# Mutating a minibinder against a Fusobacterium acetyltransferase

The starting design is a 76-residue minibinder with four helices and a long tail, set against the [ribosomal protein bS18]-alanine N-acetyltransferase of Fusobacterium. Every structure and effect described here is computed, not measured.

Target sequence: MLRKLEQGDIELLYELEQKNFPTSYYSKTQLLEMLLEEAYSIYGIEEENTLLGYAIFLNSIDCQEIIKIAVNKEHRRRGLATKLLEAEKRRPILLEVRESNLEAQEFYKRHGFEEIYVRKQYYRDNGENAIILEKK

Starting binder sequence: DEARRALERLVRENPRLRRLRERVRERGKEELYREALAQAAEDLPKPQRYGRARLERNLFFLAAGRTTLEPPDPWQ

Predicted structure:
């Protein structure tokens, strides 16, 4: 079931963040501040008191950004990422994805996102470019 | 330059961004703020919403205590 996460969900959210992004997870403090900040909205998909995935959106002045979207590996191919992607309706929606992440790029393109430009050498760990995608 | 001045004006004129900017100063993160401003200015000649969104996101992260400007990696 899709629901908006609140500050009481911080322990579940942080556990998933560490699981899905073991080298790039946000701190618990940062996630809690996102849960409290009106410009951020965090959605989770929950079944039987278990959080299966989540998405973090930032409602910026000019657009909405997808900051993170993750579904636990054992629950993929059930349309959960699509439900998370559609949790916020504001347009345009922007996101940044690694040039090498072809799976994510294909997923977003299937859902109406278009490549609008490339930020060169955006990721510092390996000098990889970012592909910027937008859905109007 | 013109892009940087436009971004600095946006931060001054928007109450939420001004508050975040002040928190960044209180945390002593002025050098990272200058870098975030420069990164956003590189995007500004494109559709302006991209550089603005990038700066807004980084202001929030710095205000929240983040010590780097590493971009999010949104997909797993």
């Amino acid at each position: 079931m899709l629901r908006k996460l609140e500050q009481g969900d911080i322990e579940l959210l942080y556990e998933l963040e560490q699981k899905n992004f073991p080298t790039s997870y946000y701190s618990k403090t940062q996630l809690l501040e996102m849960l409290l900040e009106e410009a951020y909205s965090i959605y989770g998909i929950e079944e039987e008191n278990t959080l299966l995935g989540y998405a973090i959106f930032l409602n910026s002045i000019d657009c909405q950004e997808i900051i993170k979207i993750a579904v636990n590996k054992e629950h993929r191919r059930r349309g959960l990422a699509t439900k998370l992607l559609e949790a916020e309706k504001r347009r345009p929606i922007l996101l940044e994805v690694r040039e090498s992440n072809l799976e994510a790029q294909e997923f977003y393109k299937r859902h109406g996102f278009e490549e609008i430009y490339v930020r060169k050498q955006y990721y510092r760990d390996n000098g990889e470019n970012a592909i910027i995608l937008e859905k109007k | 330059d013109e892009a940087r001045r436009a971004l600095e004006r946006l931060v001054r004129e928007n109450p939420r961004l001004r508050r975040l900017r002040e928190r960044v100063r209180e945390r002593g993160k002025e050098e990272l703020y200058r870098e975030a401003l420069a990164q956003a200015a590189e995007d500004l000649p494109k559709p302006q919403r991209y550089g603005r969104a990038r700066l807004e996101r980084n202001l929030f992260f710095l205000a929240a205590g983040r010590t780097t400007l590493e971009p999010p990696d949104p997909w797993q």

Helix 4 sits centrally, with binder R57 pairing with target E65 and E96, and binder F60 lying against target E33, M34, E37 and Y40. Binder L10 and N14 meet target I61. The tail runs from target Y122–R124 toward target A104, F107 and F21.

All mutations are in the binder. Each variant is built on, and compared with, the parent sequence, meaning the best design so far.

## 1. D43Y+R52K

Binding with D43Y+R52K is predicted to worsen. In the parent, D43 in helix 3 forms a salt bridge with target R119, and R52 in helix 4 forms one with target D62. The variant cannot be placed reliably. Tyrosine removes a charge and lysine shortens the reach of another, so either could be responsible. Neither is kept.

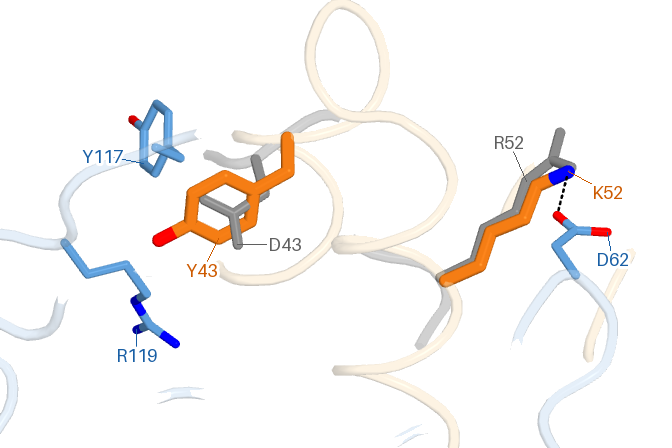
D43Y+R52K near target D62, Y117 and R119, with old side chains gray, new ones orange and target residues blue. Here and below, any dashes link polar atoms that lie close in one sampled model; the description keeps to bonds found in a majority of the models.

## 2. F60H

Note on F60H: it leaves predicted affinity about as is. Histidine at this helix 4 position keeps target E37 and Y40, gives up target E33 and M34, and picks up target L58. Binder A64 now meets target E33. A smaller, more polar ring seems adequate on this partly acidic patch. The parent sequence stays.

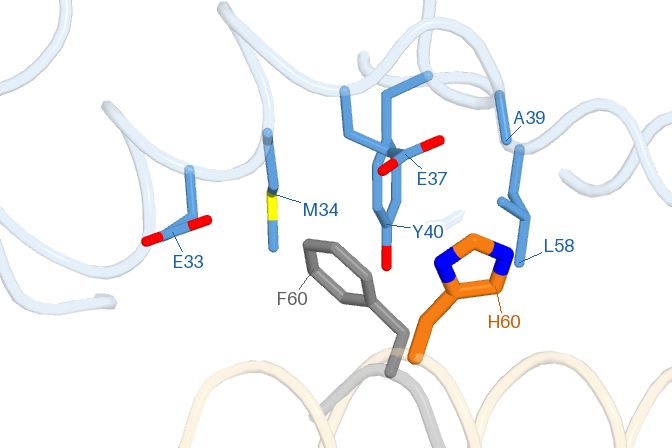
F60H among target E33, M34, E37, Y40 and L58.

## 3. R57L

Relative to the parent sequence, R57L is expected to bind about the same. Leucine rests on target Y40 and I67, surrendering arginine's salt bridges to target E65 and E96 and its hydrogen bond to target Y122. Binder R54, one helical turn away, takes over those interactions, which plausibly hides the loss. The mutation is not kept.

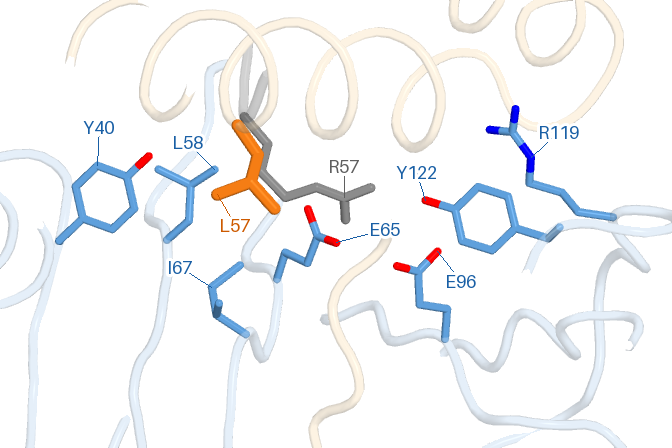
R57L with target Y40, E65, I67, E96 and Y122.

## 4. R57W+E70F

R57W+E70F appears to impair modelled binding. Tryptophan replaces the cation facing target E65 and E96, while phenylalanine replaces a tail glutamate lying against target R124. No dependable arrangement emerges. Bulky rings may suit these charged surroundings poorly, but their effects cannot be separated, and both are dropped.

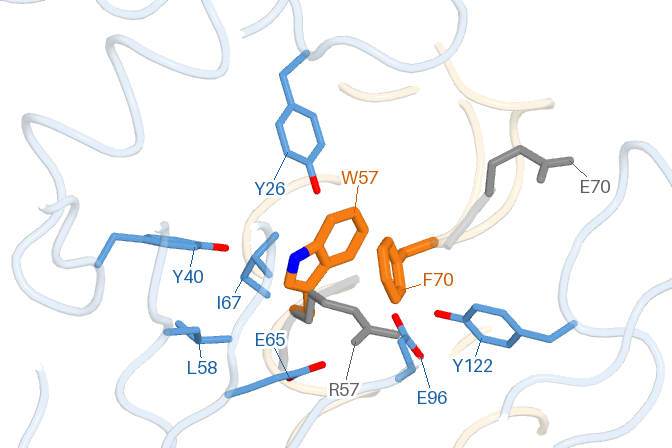
R57W+E70F, with target Y40, E65, I67, E96 and Y122 drawn.

## 5. R52N

Modelling suggests that, with R52N, the binder roughly retains its affinity. The short, neutral asparagine only grazes target D62, where arginine made a salt bridge. That ion pair seems dispensable here, perhaps because water competes for both charges. The parent sequence is unchanged.

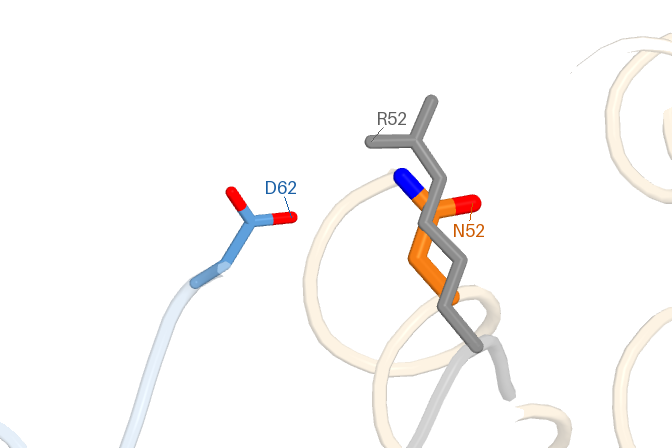
R52N beside target D62.

## 6. R49K+R57L

The predicted affinity with R49K+R57L about equals that of the parent sequence. In the loop before helix 4, K49 preserves the salt bridge to target E134 and the contact with P92, exchanging target D62 for C63 and L94. Binder L57 again lies on target Y40 and I67 while binder R54 covers target E65 and E96. Preserved charge pairing may explain the tolerance. Neither mutation is kept.

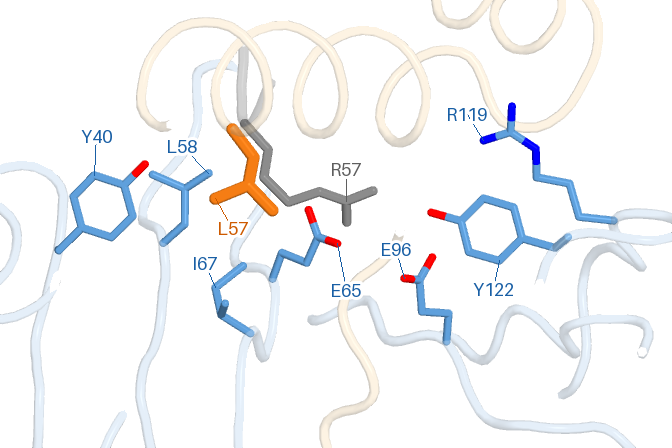
R57L from this pair, with target Y40, E65, I67 and E96.

## 7. R54V+P71S

Binding with R54V+P71S is predicted to improve. Binder R54 lies against target Y122 and the like-charged R119, whereas valine scarcely reaches R119. In the tail, proline's packing on target Y122 and Y123 gives way to a hydrogen bond from the S71 backbone to Y122. The binder shifts, bringing its R49 onto target Y117 and its Y50 onto target P92 and E134. Less repulsion or a freer tail could account for the gain. This variant becomes the parent sequence.

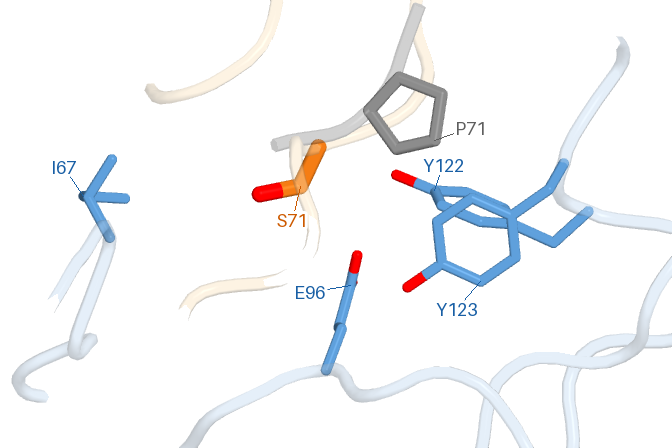
P71S with target I67, E96, Y122 and Y123.

## 8. R57I

Note on R57I: it greatly weakens predicted affinity. The arginine bridging to target E65 and E96 is gone, and the binder's placement becomes uncertain. Leucine was tolerated while binder R54 could step in, but V54 offers no such backup. Isoleucine's branching may also fit the helix less well. R57 stays.

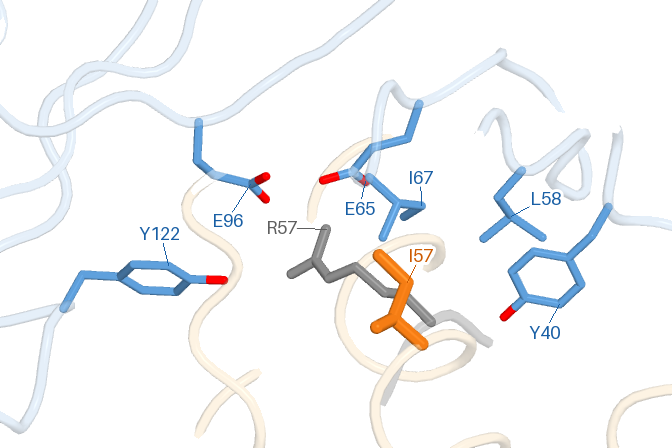
R57I with target L58, E65, I67 and E96.

## 9. S71P

Relative to the parent sequence, S71P is expected to bind far worse. Proline still touches target Y122, but the backbone hydrogen bond disappears, consistent with its lack of an amide hydrogen. The binder moves, its R49 leaving target Y117 and its Y50 leaving target P92. This reversion leaves R54V on its own, so the earlier gain appears to need the serine. S71 is retained.

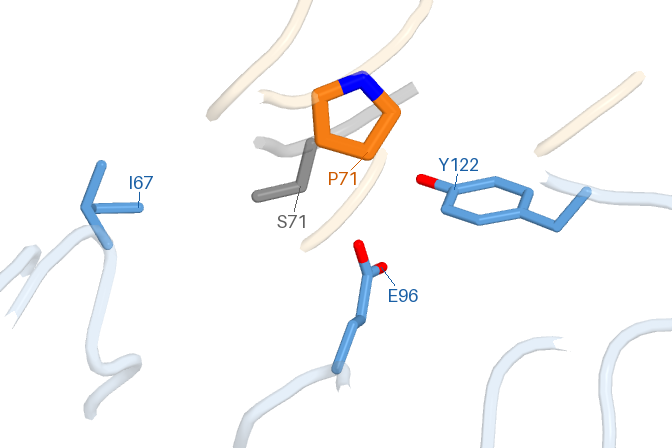
S71P with target I67, E96 and Y122.

## 10. R66Y

R66Y appears to impair modelled binding severely. Just after helix 4, arginine lies against target Y26, while tyrosine meets target Q30 instead. A cation beside an aromatic ring can be favorable, and losing it may matter. Further away, binder R49 leaves target Y117 and binder Y50 loses its hydrogen bond to target E134. The mutation is discarded.

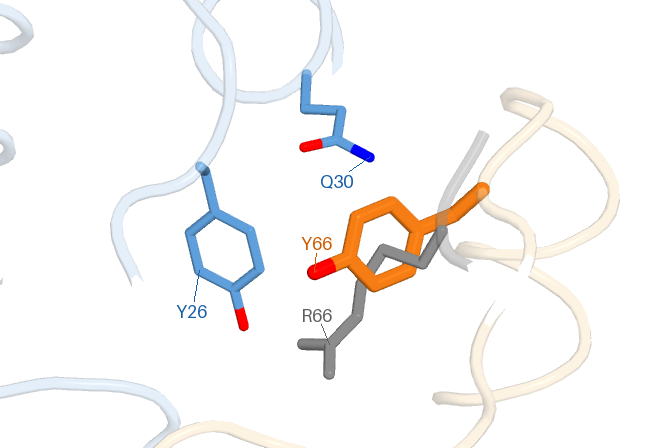
R66Y with target Y26 and Q30.

## 11. Q39R+F60H

Modelling suggests that, with Q39R+F60H, the binder loses much of its affinity. In helix 3, a glutamine that only brushes the surface becomes a cation close to target R119 and R124. Binder H60 keeps target E37 and Y40 and adds L58, and the binder repositions. Repulsion at 39 is the likelier cause, although F60H was tolerated only in an earlier parent. Both are dropped.

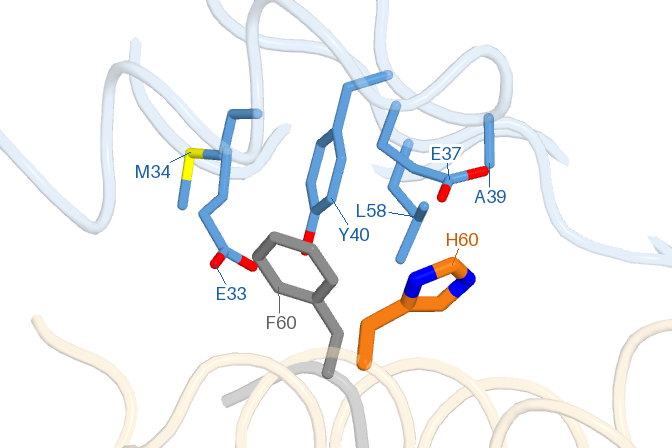
F60H from this pair, with target E37, Y40 and L58.

## 12. R16L

The predicted affinity with R16L falls far below that of the parent sequence. Arginine in helix 2 rests on target A39, while leucine makes only glancing contact with target E37. A cation may suit this acidic neighborhood, but the local contacts do not explain so large a drop. Binder A64 also loses a backbone hydrogen bond to target Q30. R16 stays.

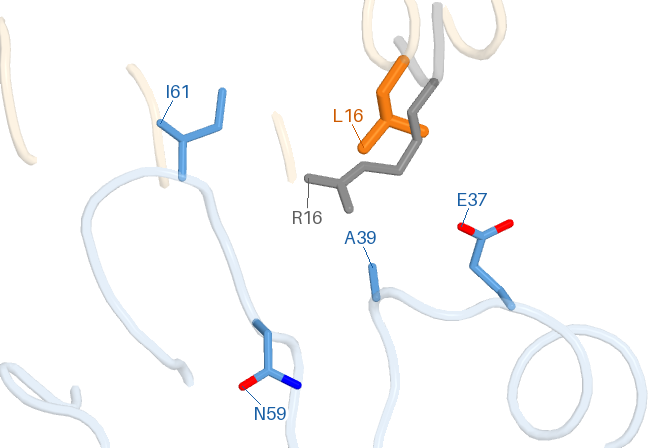
R16L with target E37, A39, N59 and I61.

## 13. F60L+L69A

Binding with F60L+L69A is predicted to worsen sharply. Binder L60 touches target E37 and L58 but no longer Y40. In the tail, A69 makes no lasting contact, where the L69 backbone bonded to target Y122. The binder also shifts. Lost ring packing, a looser tail or both could be responsible, and neither mutation is kept.

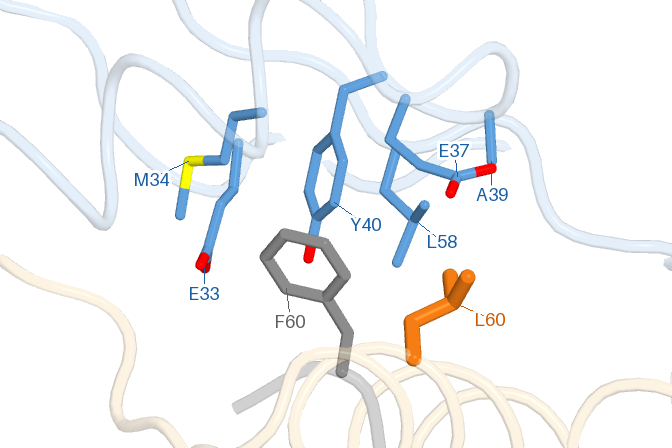
F60L with target E37, Y40 and L58.

## 14. R66L+S71D

Note on R66L+S71D: it greatly weakens predicted affinity. Binder L66 keeps target Y26 and adds Q30, but carries no charge. Binder D71 loses the backbone bond to target Y122 and sits at the edge of target E96, where another acid is probably unwelcome. Binder R49 and Y50 again leave target Y117 and P92. The cause cannot be assigned to one mutation, and the parent sequence stays.

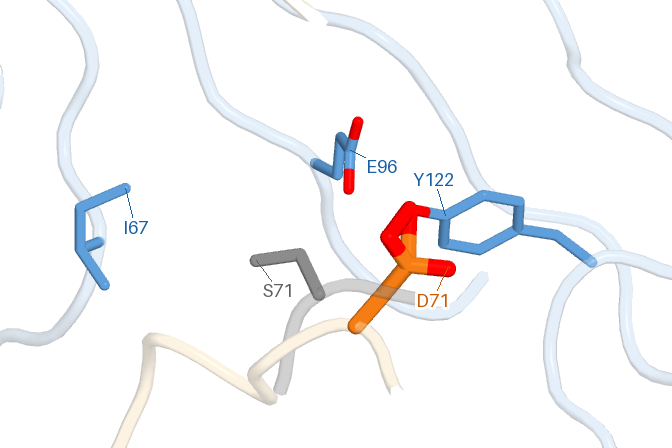
S71D with target I67, E96 and Y122.

## 15. L10F

Relative to the parent sequence, L10F is expected to bind far better. Both side chains reach from helix 1 to target I61, but the larger ring probably covers this hydrophobic loop residue more fully. Other contacts build up: binder N14 on target I61, binder Y50 on target I116 and binder R52 on target D62. L10F is carried into the parent sequence.

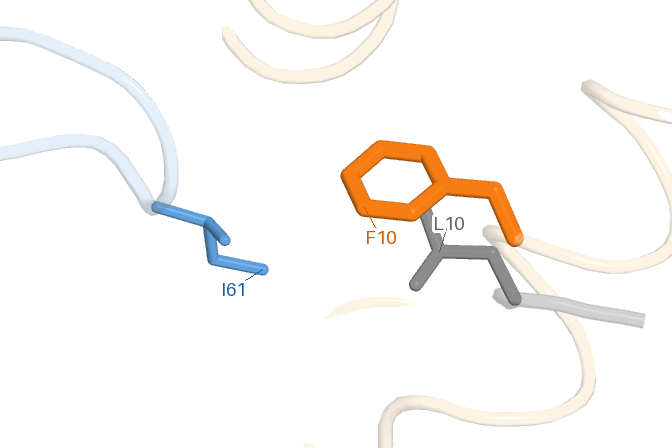
L10F against target I61.

## 16. F10A+Q76S

F10A+Q76S appears to impair modelled binding severely. Binder A10 no longer holds target I61. At the tail's tip, S76 keeps glutamine's contacts with target N20, F21 and R76 and adds hydrogen bonds to N20 and R76. Losing the ring is therefore the more plausible cause, though neither mutation is tested alone. Both are discarded.

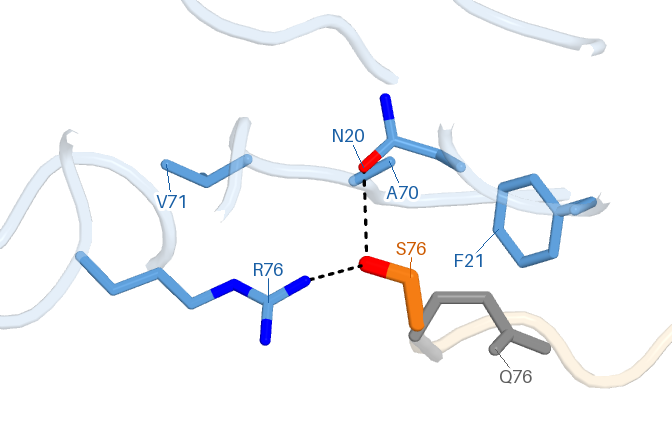
Q76S with target N20, F21 and R76.

## The best design

The best design is R54V+P71S+L10F, reached in variant 15. It is predicted to bind far better than the starting design, and its interface is modelled with confidence.

Final binder sequence: DEARRALERFVRENPRLRRLRERVRERGKEELYREALAQAAEDLPKPQRYGRAVLERNLFFLAAGRTTLESPDPWQ

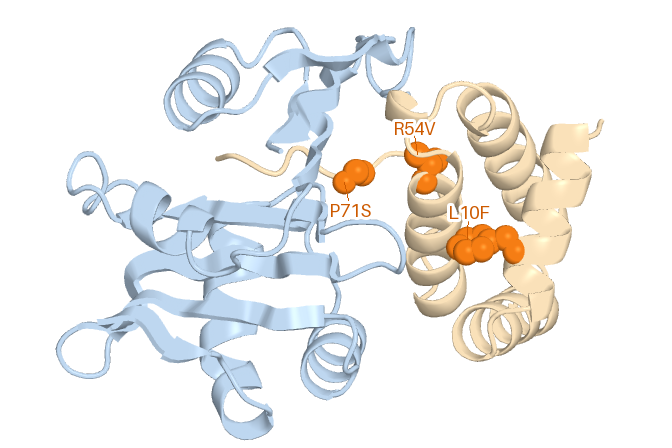
The final complex, with the target pale blue, the binder pale orange and side chains that differ from the start as orange spheres.

## What this target wants from a binder

The predictions favor a large hydrophobic ring at binder position 10, covering target I61. They also favor a tail whose backbone can hydrogen-bond to target Y122, with serine rather than proline at binder position 71. Target E65 and E96 appear to need an arginine from helix 4: binder R57 supplies it, and seems replaceable only while R54 can stand in.

Arginine is favored over leucine at binder position 16, near target A39, and over tyrosine at 66, against target Y26. A ring at binder position 60, against target Y40, and leucine at 69 are sensible to keep, though the evidence of loss comes from paired mutations. Many large losses coincide with binder R49 leaving target Y117 and binder Y50 leaving target P92, so this loop deserves checking even after distant changes. Binder W75 lies among target I69, A81, A104 and F107, but its importance is untested.

The predictions argue against leaving target E65 and E96 without a cation. More tentatively, they disfavor a small side chain at binder position 10, an acid at 71, and added positive charge near target R119 and R124.